Nanobody variants against glucose 1-dehydrogenase

The target was glucose 1-dehydrogenase from Rhodospirillales: MIVTGGTRGIGAAIAETCAELGGRVVLTGRDEKAGAAIEGRIRATGGTARFIQDDVTAPGFPERLVDDVLGQERRIDVLVNNAGILSRSNAADCTDAEWDSVIATNVTAVFQLCRAVVPVMRRQFTADGRSGAIVNIASDWAVVGAHNAVAYGASKGAIAQLTRSMAVDHAKDGIRVNAVCPGDTETDMLLSGRGDEKREDVLSRLAQTIPLRRVGEPVDVAAAVAFLASDAASYVTGILLPVDGGNTAW

The starting nanobody, numbered sequentially along its chain, was: QVQLQESGGGLVQAGGSLRLSCAASGSDFIFLLMGWYRQAPGKQRELVAHSNHHGRANYADSVKGRFTISRDNAKNTVYLQMNSLKPEDTAVYYCNAIVKEDVDVLGDYWGQGTQVTVSS

Here is the predicted structure of the unmutated complex.
């Protein structure tokens, strides 16, 4: 299993959850110290993990990663595309640099890695009949609009259609392609603003408008990813799965 | 930095109406939750109403059916329509916003407050 952006938050939770379930995890990220810490935690609990420091937008990244994983792990059964960046602007204010950065990270890098992985999963399926799985981390904004999110929202909408297109095209290659749409998810956040409120009180106020009455945790998203990556989802392809406590069901 | 500016407070007779406004300025952040809290003299600050970025609202039991929260997300503005006002609604009304500043950064912002006084 490959997890991009696996050094913190949702990506780290995916790496840890899948390793606990017996997966052999290769995680990537830019932060060497954070990546080594996740690798060490997984190994300390008897799991199998390897961290590769790299940038998903770096030239040649897809080929380098695929060649490295095939050299060491010999196969790629699951790809999780989690690396991404947030952007806050409307169409009148979004600069070309901001737009290009969001598209390069959230769309182009995801496509290029998928393009490198699909031939591998196809060959594996032809050889032994074992299916590949691709899980894209989208957003609730892939399915609903938000203010001051034109580039980010467009990028996650593109991931939604990429997911559907690849699911249709590569079903014959034994590849399932799905997305998870996280809502408001708890992370190790610094609070800003006035600074006198406890983190628990801020999260409690957010939770009051969520149907499940709690802010999601990274492990909630990781559980959905693990399901979509597993044989339990063998008939599931081309979906956008909300993991948002019901926020987008209304 | 987000700044919240309340307006629309004042003196009103019991049974009357007021409309509060809170405008966010100096920010293009994503406003996950915007709403109103109130504090009467000698009491703790309490929720009046809030609305998330999907338009879902929550109200204190004491104001249900009398107060209505609405948002203009294009202007980052939240409104509180207060009808059938009672003397016990007398308080300083504070605007609150919870914003997503980055993938893993939340901002919690409060306005300066606006006085609402309901005379009997």
């Amino acid at each position: 299993m490959i997890v991009t952006g696996g050094t913190r938050g949702i990506g780290a939770a995916i790496a840890e959850t899948c390793a606990e379930l017996g997966g052999r995890v290769v995680l990537t990220g830019r932060d060497e110290k954070a990546g080594a810490a996740i690798e060490g935690r997984i190994r300390a609990t008897g799991g199998t993990a390897r961290f590769i420091q790299d940038d998903v937008t770096a030239p040649g990244f897809p080929e380098r990663l695929v060649d490295d994983v095939l050299g060491q792990e010999r196969r790629i059964d699951v790809l999780v595309n989690n690396a991404g960046i947030l952007s806050r602007s409307n169409a009148a204010d979004c600069t070309d640099a901001e737009w290009d950065s969001v598209i390069a990270t959230n769309v182009t890098a995801v496509f290029q890695l998928c393009r490198a992985v699909v031939p591998v999963m196809r060959r594996q399926f032809t050889a032994d009949g074992r299916s590949g799985a691709i899980v894209n981390i989208a957003s609730d904004w892939a399915v609903v609009g938000a203010h001051n999110a034109v580039a980010y929202g467009a990028s996650k909408g593109a991931i939604a259609q990429l997911t559907r297109s690849m699911a249709v095209d590569h079903a014959k290659d034994g590849i399932r392609v799905n997305a998870v749409c996280p809502g408001d998810t708890e992370t190790d956040m610094l609070l800003s603003g006035r600074g006198d409120e406890k983190r628990e009180d801020v999260l409690s106020r957010l939770a009051q408008t969520i149907p499940l009455r709690r802010v999601g945790e990274p492990v909630d998203v990781a559980a959905a990813v693990a399901f979509l990556a597993s044989d339990a989802a063998s008939y599931v392809t081309g979906i956008l799965l909300p993991v948002d406590g019901g926020n987008t069901a209304w | 930095q987000v700044q919240l500016q309340e307006s629309g407070g004042g003196l009103v007779q019991a049974g009357g109406s007021l409309r509060l406004s809170c405008a966010a300025s100096g920010s293009d952040f994503i406003f996950l939750l915007m709403g109103w809290y109130r504090q009467a003299p000698g009491k703790q600050r309490e929720l009046v109403a809030h609305s998330n970025h999907h338009g879902r609202a929550n109200y204190a039991d004491s104001v249900k059916g009398r107060f209505t929260i609405s948002r203009d997300n294009a202007k980052n503005t939240v409104y509180l329509q207060m009808n059938s006002l009672k003397p016990e609604d007398t308080a300083v009304y504070y605007c609150n916003a919870i914003v997503k500043e980055d993938v893993d950064v939340l901002g919690d912002y409060w306005g300066q407050g606006t006085q609402v006084t309901v005379s009997s």

All structures and binding outcomes described here were computed rather than measured.

The first variant, p.Ser27Lys + p.Asp102Ser, was expected to be a stronger binder than the starting design. Position 27 in CDR1 made no steady contact before or after. In CDR3, Asp102 had grazed the target's Leu86 and Arg88, and serine grazed only Leu86. The gains lay elsewhere, perhaps through a shift of CDR1: the binder's Phe29 and Ile30 engaged the target's Asn148, and its Leu32 met the target's Trp141. This variant became the reference.

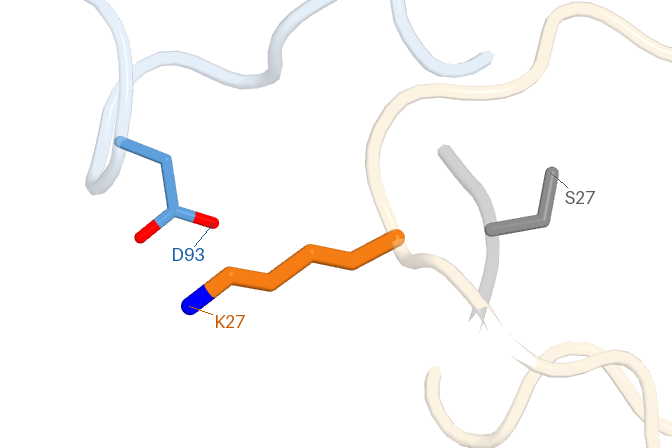
The p.Ser27Lys site with the target's Asp93, showing the old side chain in gray, the new one in orange and the target in blue. These views use one predicted model apiece and draw its polar contacts as dashes; the description keeps to bonds found in a majority of the models.

With p.Phe29Leu + p.Ser102Arg, a much weaker binder was expected. No reliable binding arrangement emerged. The binder's Phe29 had hydrogen-bonded through its backbone to the target's Asn148, while Ser102 had only brushed the target's Leu86. A long cation may fit poorly near the target's Arg88, but neither mutation was isolated.

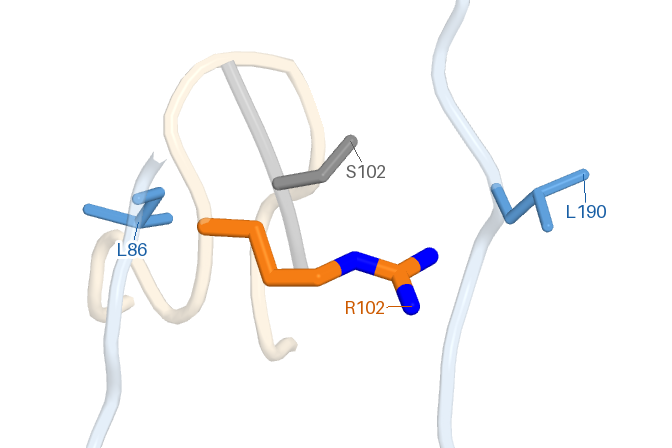
The p.Ser102Arg site with the target's Leu86 and Leu190.

The CDR3 pair p.Glu101Asp + p.Asp104Gln was expected to give a weaker binder. Glu101 had formed a salt bridge with the target's Arg88 and rested against its Leu191. Aspartate, one carbon shorter, kept neither contact, suggesting that reach mattered as well as charge. The neutral Gln104 exchanged packing against the target's Arg8 for a backbone hydrogen bond to its Thr187. The recent CDR1 gains also disappeared.

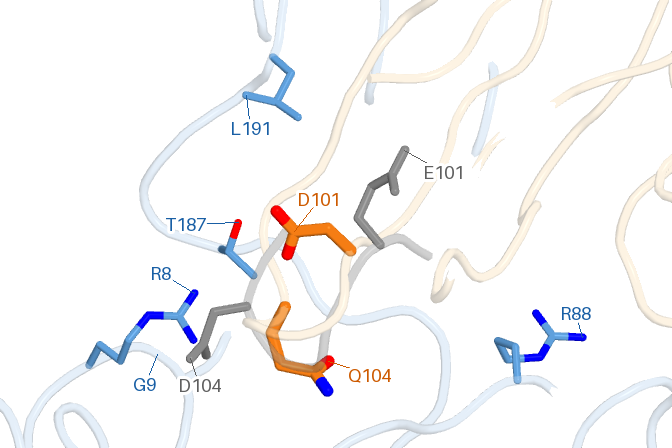
Mutations p.Glu101Asp and p.Asp104Gln with the target's Arg8, Arg88, Thr187 and Leu191.

Next, p.Asn96Gln + p.Lys100Arg + p.Asp104Glu was expected to be a far weaker binder. In the reference, these CDR3 residues had respectively hydrogen-bonded to the target's Arg205, lain against its Leu86 and Trp141, and touched its Arg8. Each mutation preserved charge but added size, which might have crowded the interface. Without a dependable model of the complex, the cause remained open.

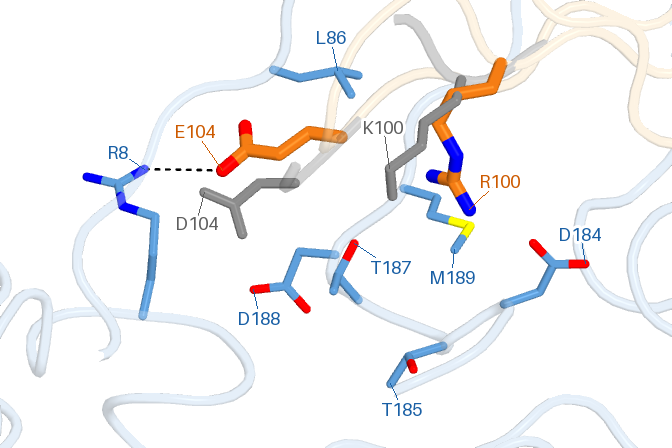
Mutations p.Lys100Arg and p.Asp104Glu with the target's Arg8, Leu86, Asp184 and Thr187.

A weaker binder was expected from p.Lys27Ser + p.Asp104Glu. Locally, glutamate did more than aspartate had, adding a salt bridge to the target's Arg8 and a hydrogen bond to its Thr187. The restored Ser27 only skimmed the target's Asn148, however, and CDR1 again lost its steady contacts with the target's Asn148 and Trp141. Those losses may have outweighed the new bonds.

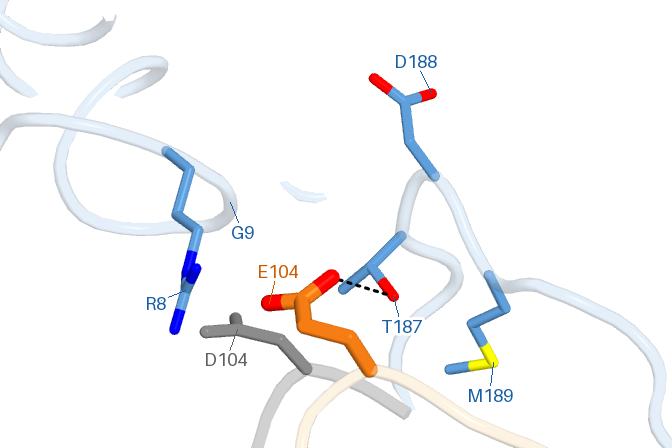
The p.Asp104Glu site with the target's Arg8 and Thr187.

The variant p.Lys27Pro + p.Arg56Leu was also expected to be a weaker binder. In CDR2, leucine lay against the target's Thr209 and Trp250 but could not reproduce arginine's hydrogen bond to the Trp250 backbone. Pro27 made no steady contact, though its rigid ring may have reshaped CDR1, which lost contacts with the target's Leu86, Trp141 and Asn148. CDR3 gained hydrogen bonds, apparently without compensating.

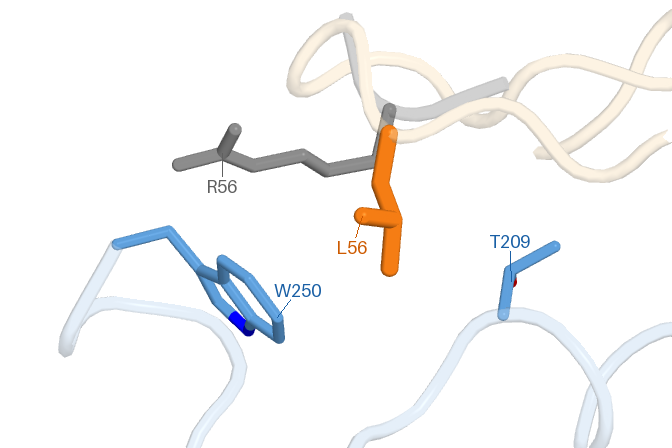
The p.Arg56Leu site with the target's Thr209 and Trp250.

On its own, p.Asp28Ser was expected to make a stronger binder. This CDR1 aspartate had only skimmed the target's Arg88, Ser89 and Asn148, whereas serine settled against Arg88. Removing an acid beside an arginine might seem costly, but Asp28 had formed no salt bridge, and a small neutral residue probably fitted more easily. The mutation was carried into the reference.

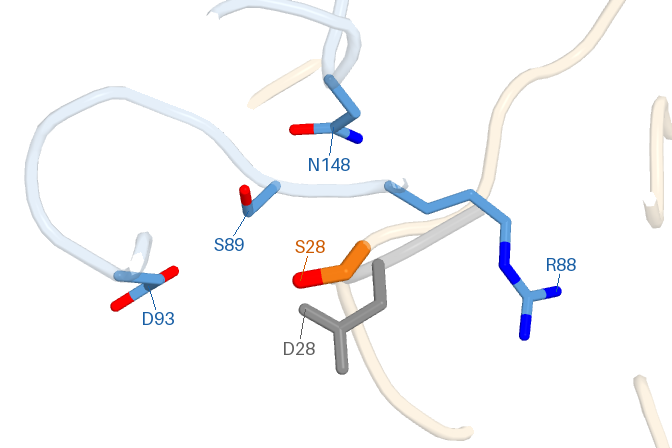
The p.Asp28Ser site with the target's Arg88, Ser89, Asp93 and Asn148.

Combining p.Glu101Gln + p.Asp104Glu gave what was expected to be a weaker binder. Gln101 had glutamate's length without its charge, and a backbone hydrogen bond replaced the salt bridge to the target's Arg88. Glu104 turned toward the target's Thr187, giving up the salt bridge that Asp104 now made with its Arg8. Losing both ion pairs was a plausible cause.

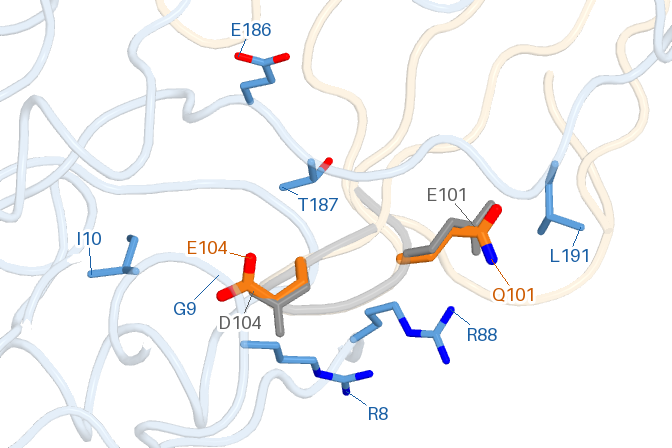
Mutations p.Glu101Gln and p.Asp104Glu with the target's Arg8, Arg88, Thr187 and Leu191.

For p.Arg56Glu + p.Leu106Arg, the expectation was a much weaker binder. Position 56 stayed against the target's Trp250 despite the charge reversal. In CDR3, Arg106 gained a salt bridge to the target's Asp184 but lost leucine's packing against its Met189. The binder's residues 104 and 106 also lost their backbone pairing with the target's Asp188, so the new charge may have pulled the loop out of place.

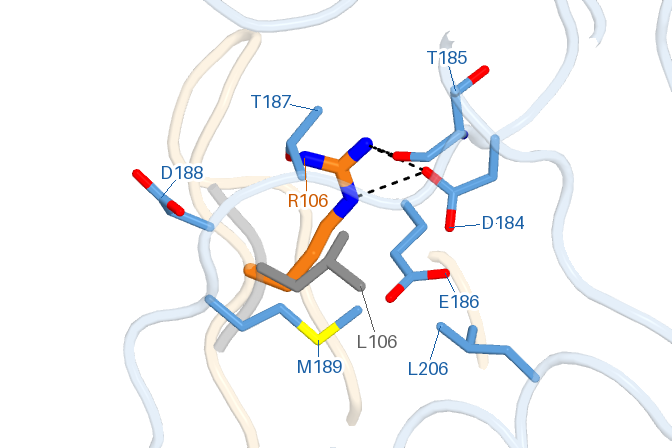
The p.Leu106Arg site with the target's Asp184, Thr185, Asp188 and Met189.

The variant p.Val103Leu + p.Val105Thr was expected to be a stronger binder. Val103 in CDR3 had touched the target's Ile85 and Leu86, and the longer leucine also reached its Gly84 and Tyr152, probably filling this largely nonpolar patch better. Position 105 moved from the target's Leu190 to its Met189 and Leu191, while the binder's residues 104 and 106 paired with the Met189 backbone. Both mutations entered the reference, their separate contributions unknown.

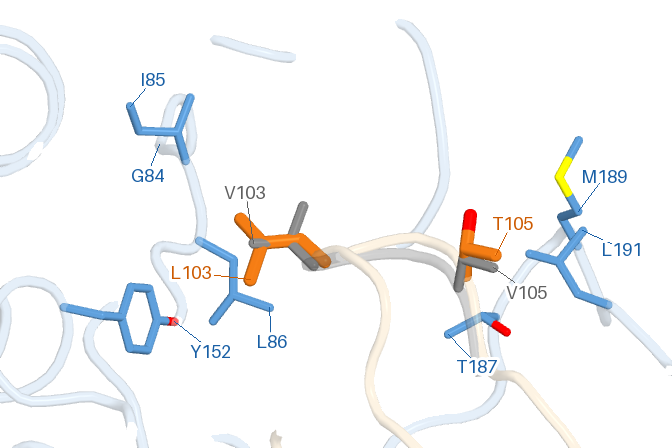
Mutations p.Val103Leu and p.Val105Thr with the target's Gly84, Ile85, Leu86, Tyr152, Met189 and Leu191.

A stronger binder was expected from p.Phe29Leu + p.Ala57Ile + p.Tyr109Trp. Tyr109 in CDR3 had covered only the target's Gly193, while tryptophan's broader ring extended over its Leu191 and Ser192 too, a plausible but unisolated source of the gain. Position 57 in CDR2 made no steady contact either way. Leu29 kept the backbone hydrogen bond to the target's Asn148, which pointed to Arg102 as the likelier problem in the second variant. All three mutations joined the reference.

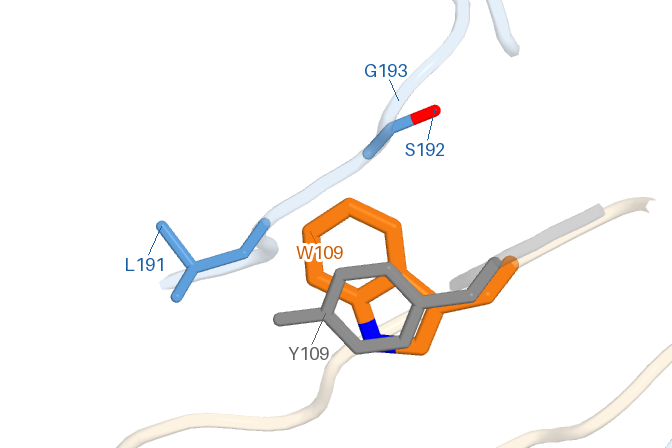
The p.Tyr109Trp site with the target's Leu191, Ser192 and Gly193.

The set p.Ile30Leu + p.Glu101Gln + p.Leu103Ile was expected to yield a far weaker binder. Leu30 in CDR1 kept isoleucine's contacts with the target's Leu86, Arg88, Trp141 and Asn148. Gln101 again forfeited the salt bridge to the target's Arg88. Ile103, which branches closer to the backbone than leucine, retained only the target's Ile85 among its former partners. The two CDR3 changes therefore seemed the likelier causes.

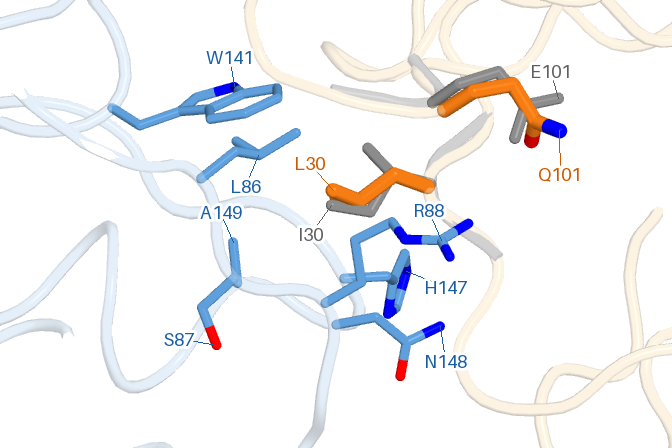
Mutations p.Ile30Leu and p.Glu101Gln with the target's Leu86, Arg88, Trp141 and Asn148.

In CDR2, p.Asn52Leu + p.His53Met + p.His54Trp was expected to produce a much weaker binder. The original residues had hydrogen-bonded to the target's Thr209, Asp184 and Asp140, respectively. Their more hydrophobic replacements still touched the target, and Trp54 bonded to its Gly145 backbone, but all three original bonds were gone. Covering polar groups without replacing their partners was probably costly.

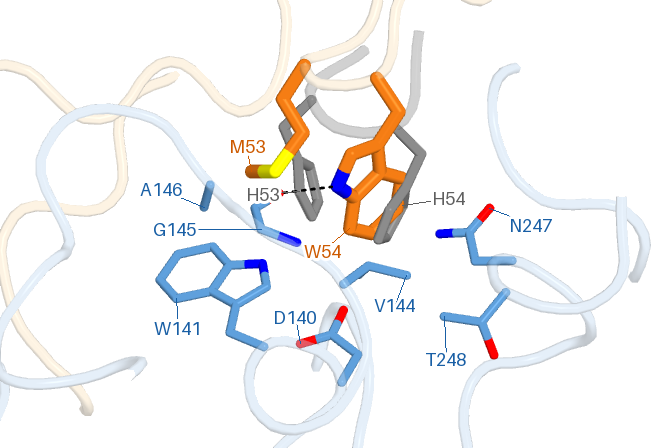
Mutations p.His53Met and p.His54Trp with the target's Asp140, Trp141, Val144, Gly145, Ala146 and Asn247.

The variant p.His53Ser + p.Val99Thr was expected to be about as strong a binder as the reference, which was retained. Ser53 lost histidine's contacts with the target's Trp141 and Asp184, and position 99 in CDR3 made no steady contact before or after. The contacts did not explain this tolerance, but it suggested that losing the His53 bond alone had not caused the previous result.

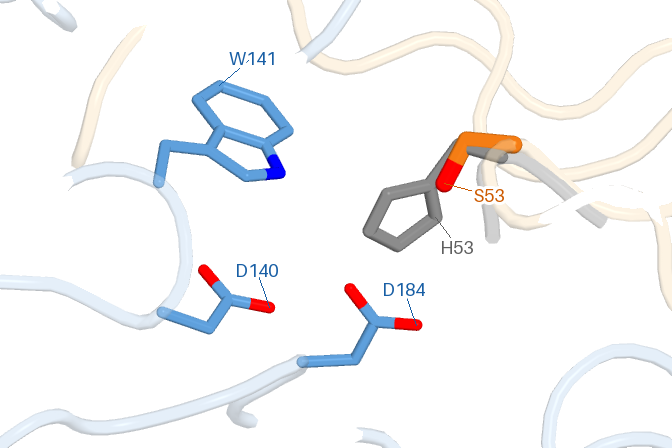
The p.His53Ser site with the target's Asp140, Trp141 and Asp184.

The best design was the eleventh variant, carrying p.Ser27Lys + p.Asp28Ser + p.Phe29Leu + p.Ala57Ile + p.Asp102Ser + p.Val103Leu + p.Val105Thr + p.Tyr109Trp. Its interface was confidently modelled, and it was expected to be a far stronger binder than the starting design.

Its sequence was: QVQLQESGGGLVQAGGSLRLSCAASGKSLIFLLMGWYRQAPGKQRELVAHSNHHGRINYADSVKGRFTISRDNAKNTVYLQMNSLKPEDTAVYYCNAIVKESLDTLGDWWGQGTQVTVSS

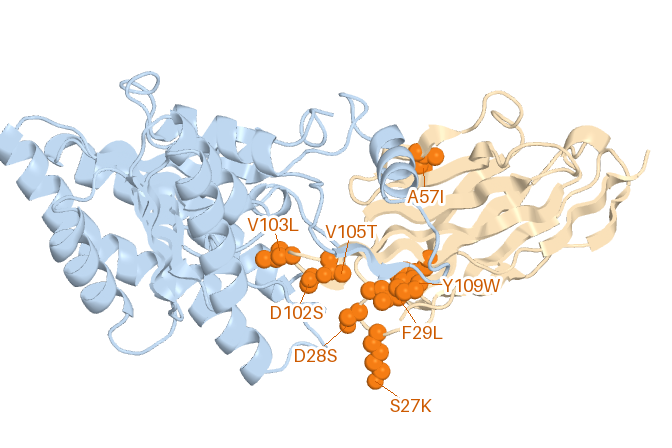
The whole final complex, with the target in pale blue, the binder in pale orange and side chains that differ from the start as orange spheres.

The predictions favored an interface carried largely by CDR3, with its backbone paired along the target's Met189 to Leu191. Nonpolar residues of suitable shape accompanied the best results: Leu103 against the target's Ile85, Leu86 and Tyr152, leucine at 106, and Trp109 over the target's Leu191 to Gly193. Glu101 and Asp104 supplied acids for the target's Arg88 and Arg8, while the unvaried Asp108 paired with its Arg205. In CDR1, the predictions favored serine at 28 and a loop seated against the target's Trp141 and Asn148. In CDR2, they favored hydrogen-bonding residues at 52 and 54, facing the target's Thr209 and Asp140, while position 53 tolerated serine.

The predictions argued against altering the length or charge of the binder's acids at 101 and 104, placing arginine at 102 or 106, replacing Lys27 or Arg56, and making CDR2 broadly hydrophobic. Most of these mutations were tested only in combination, so their individual effects remained inferences.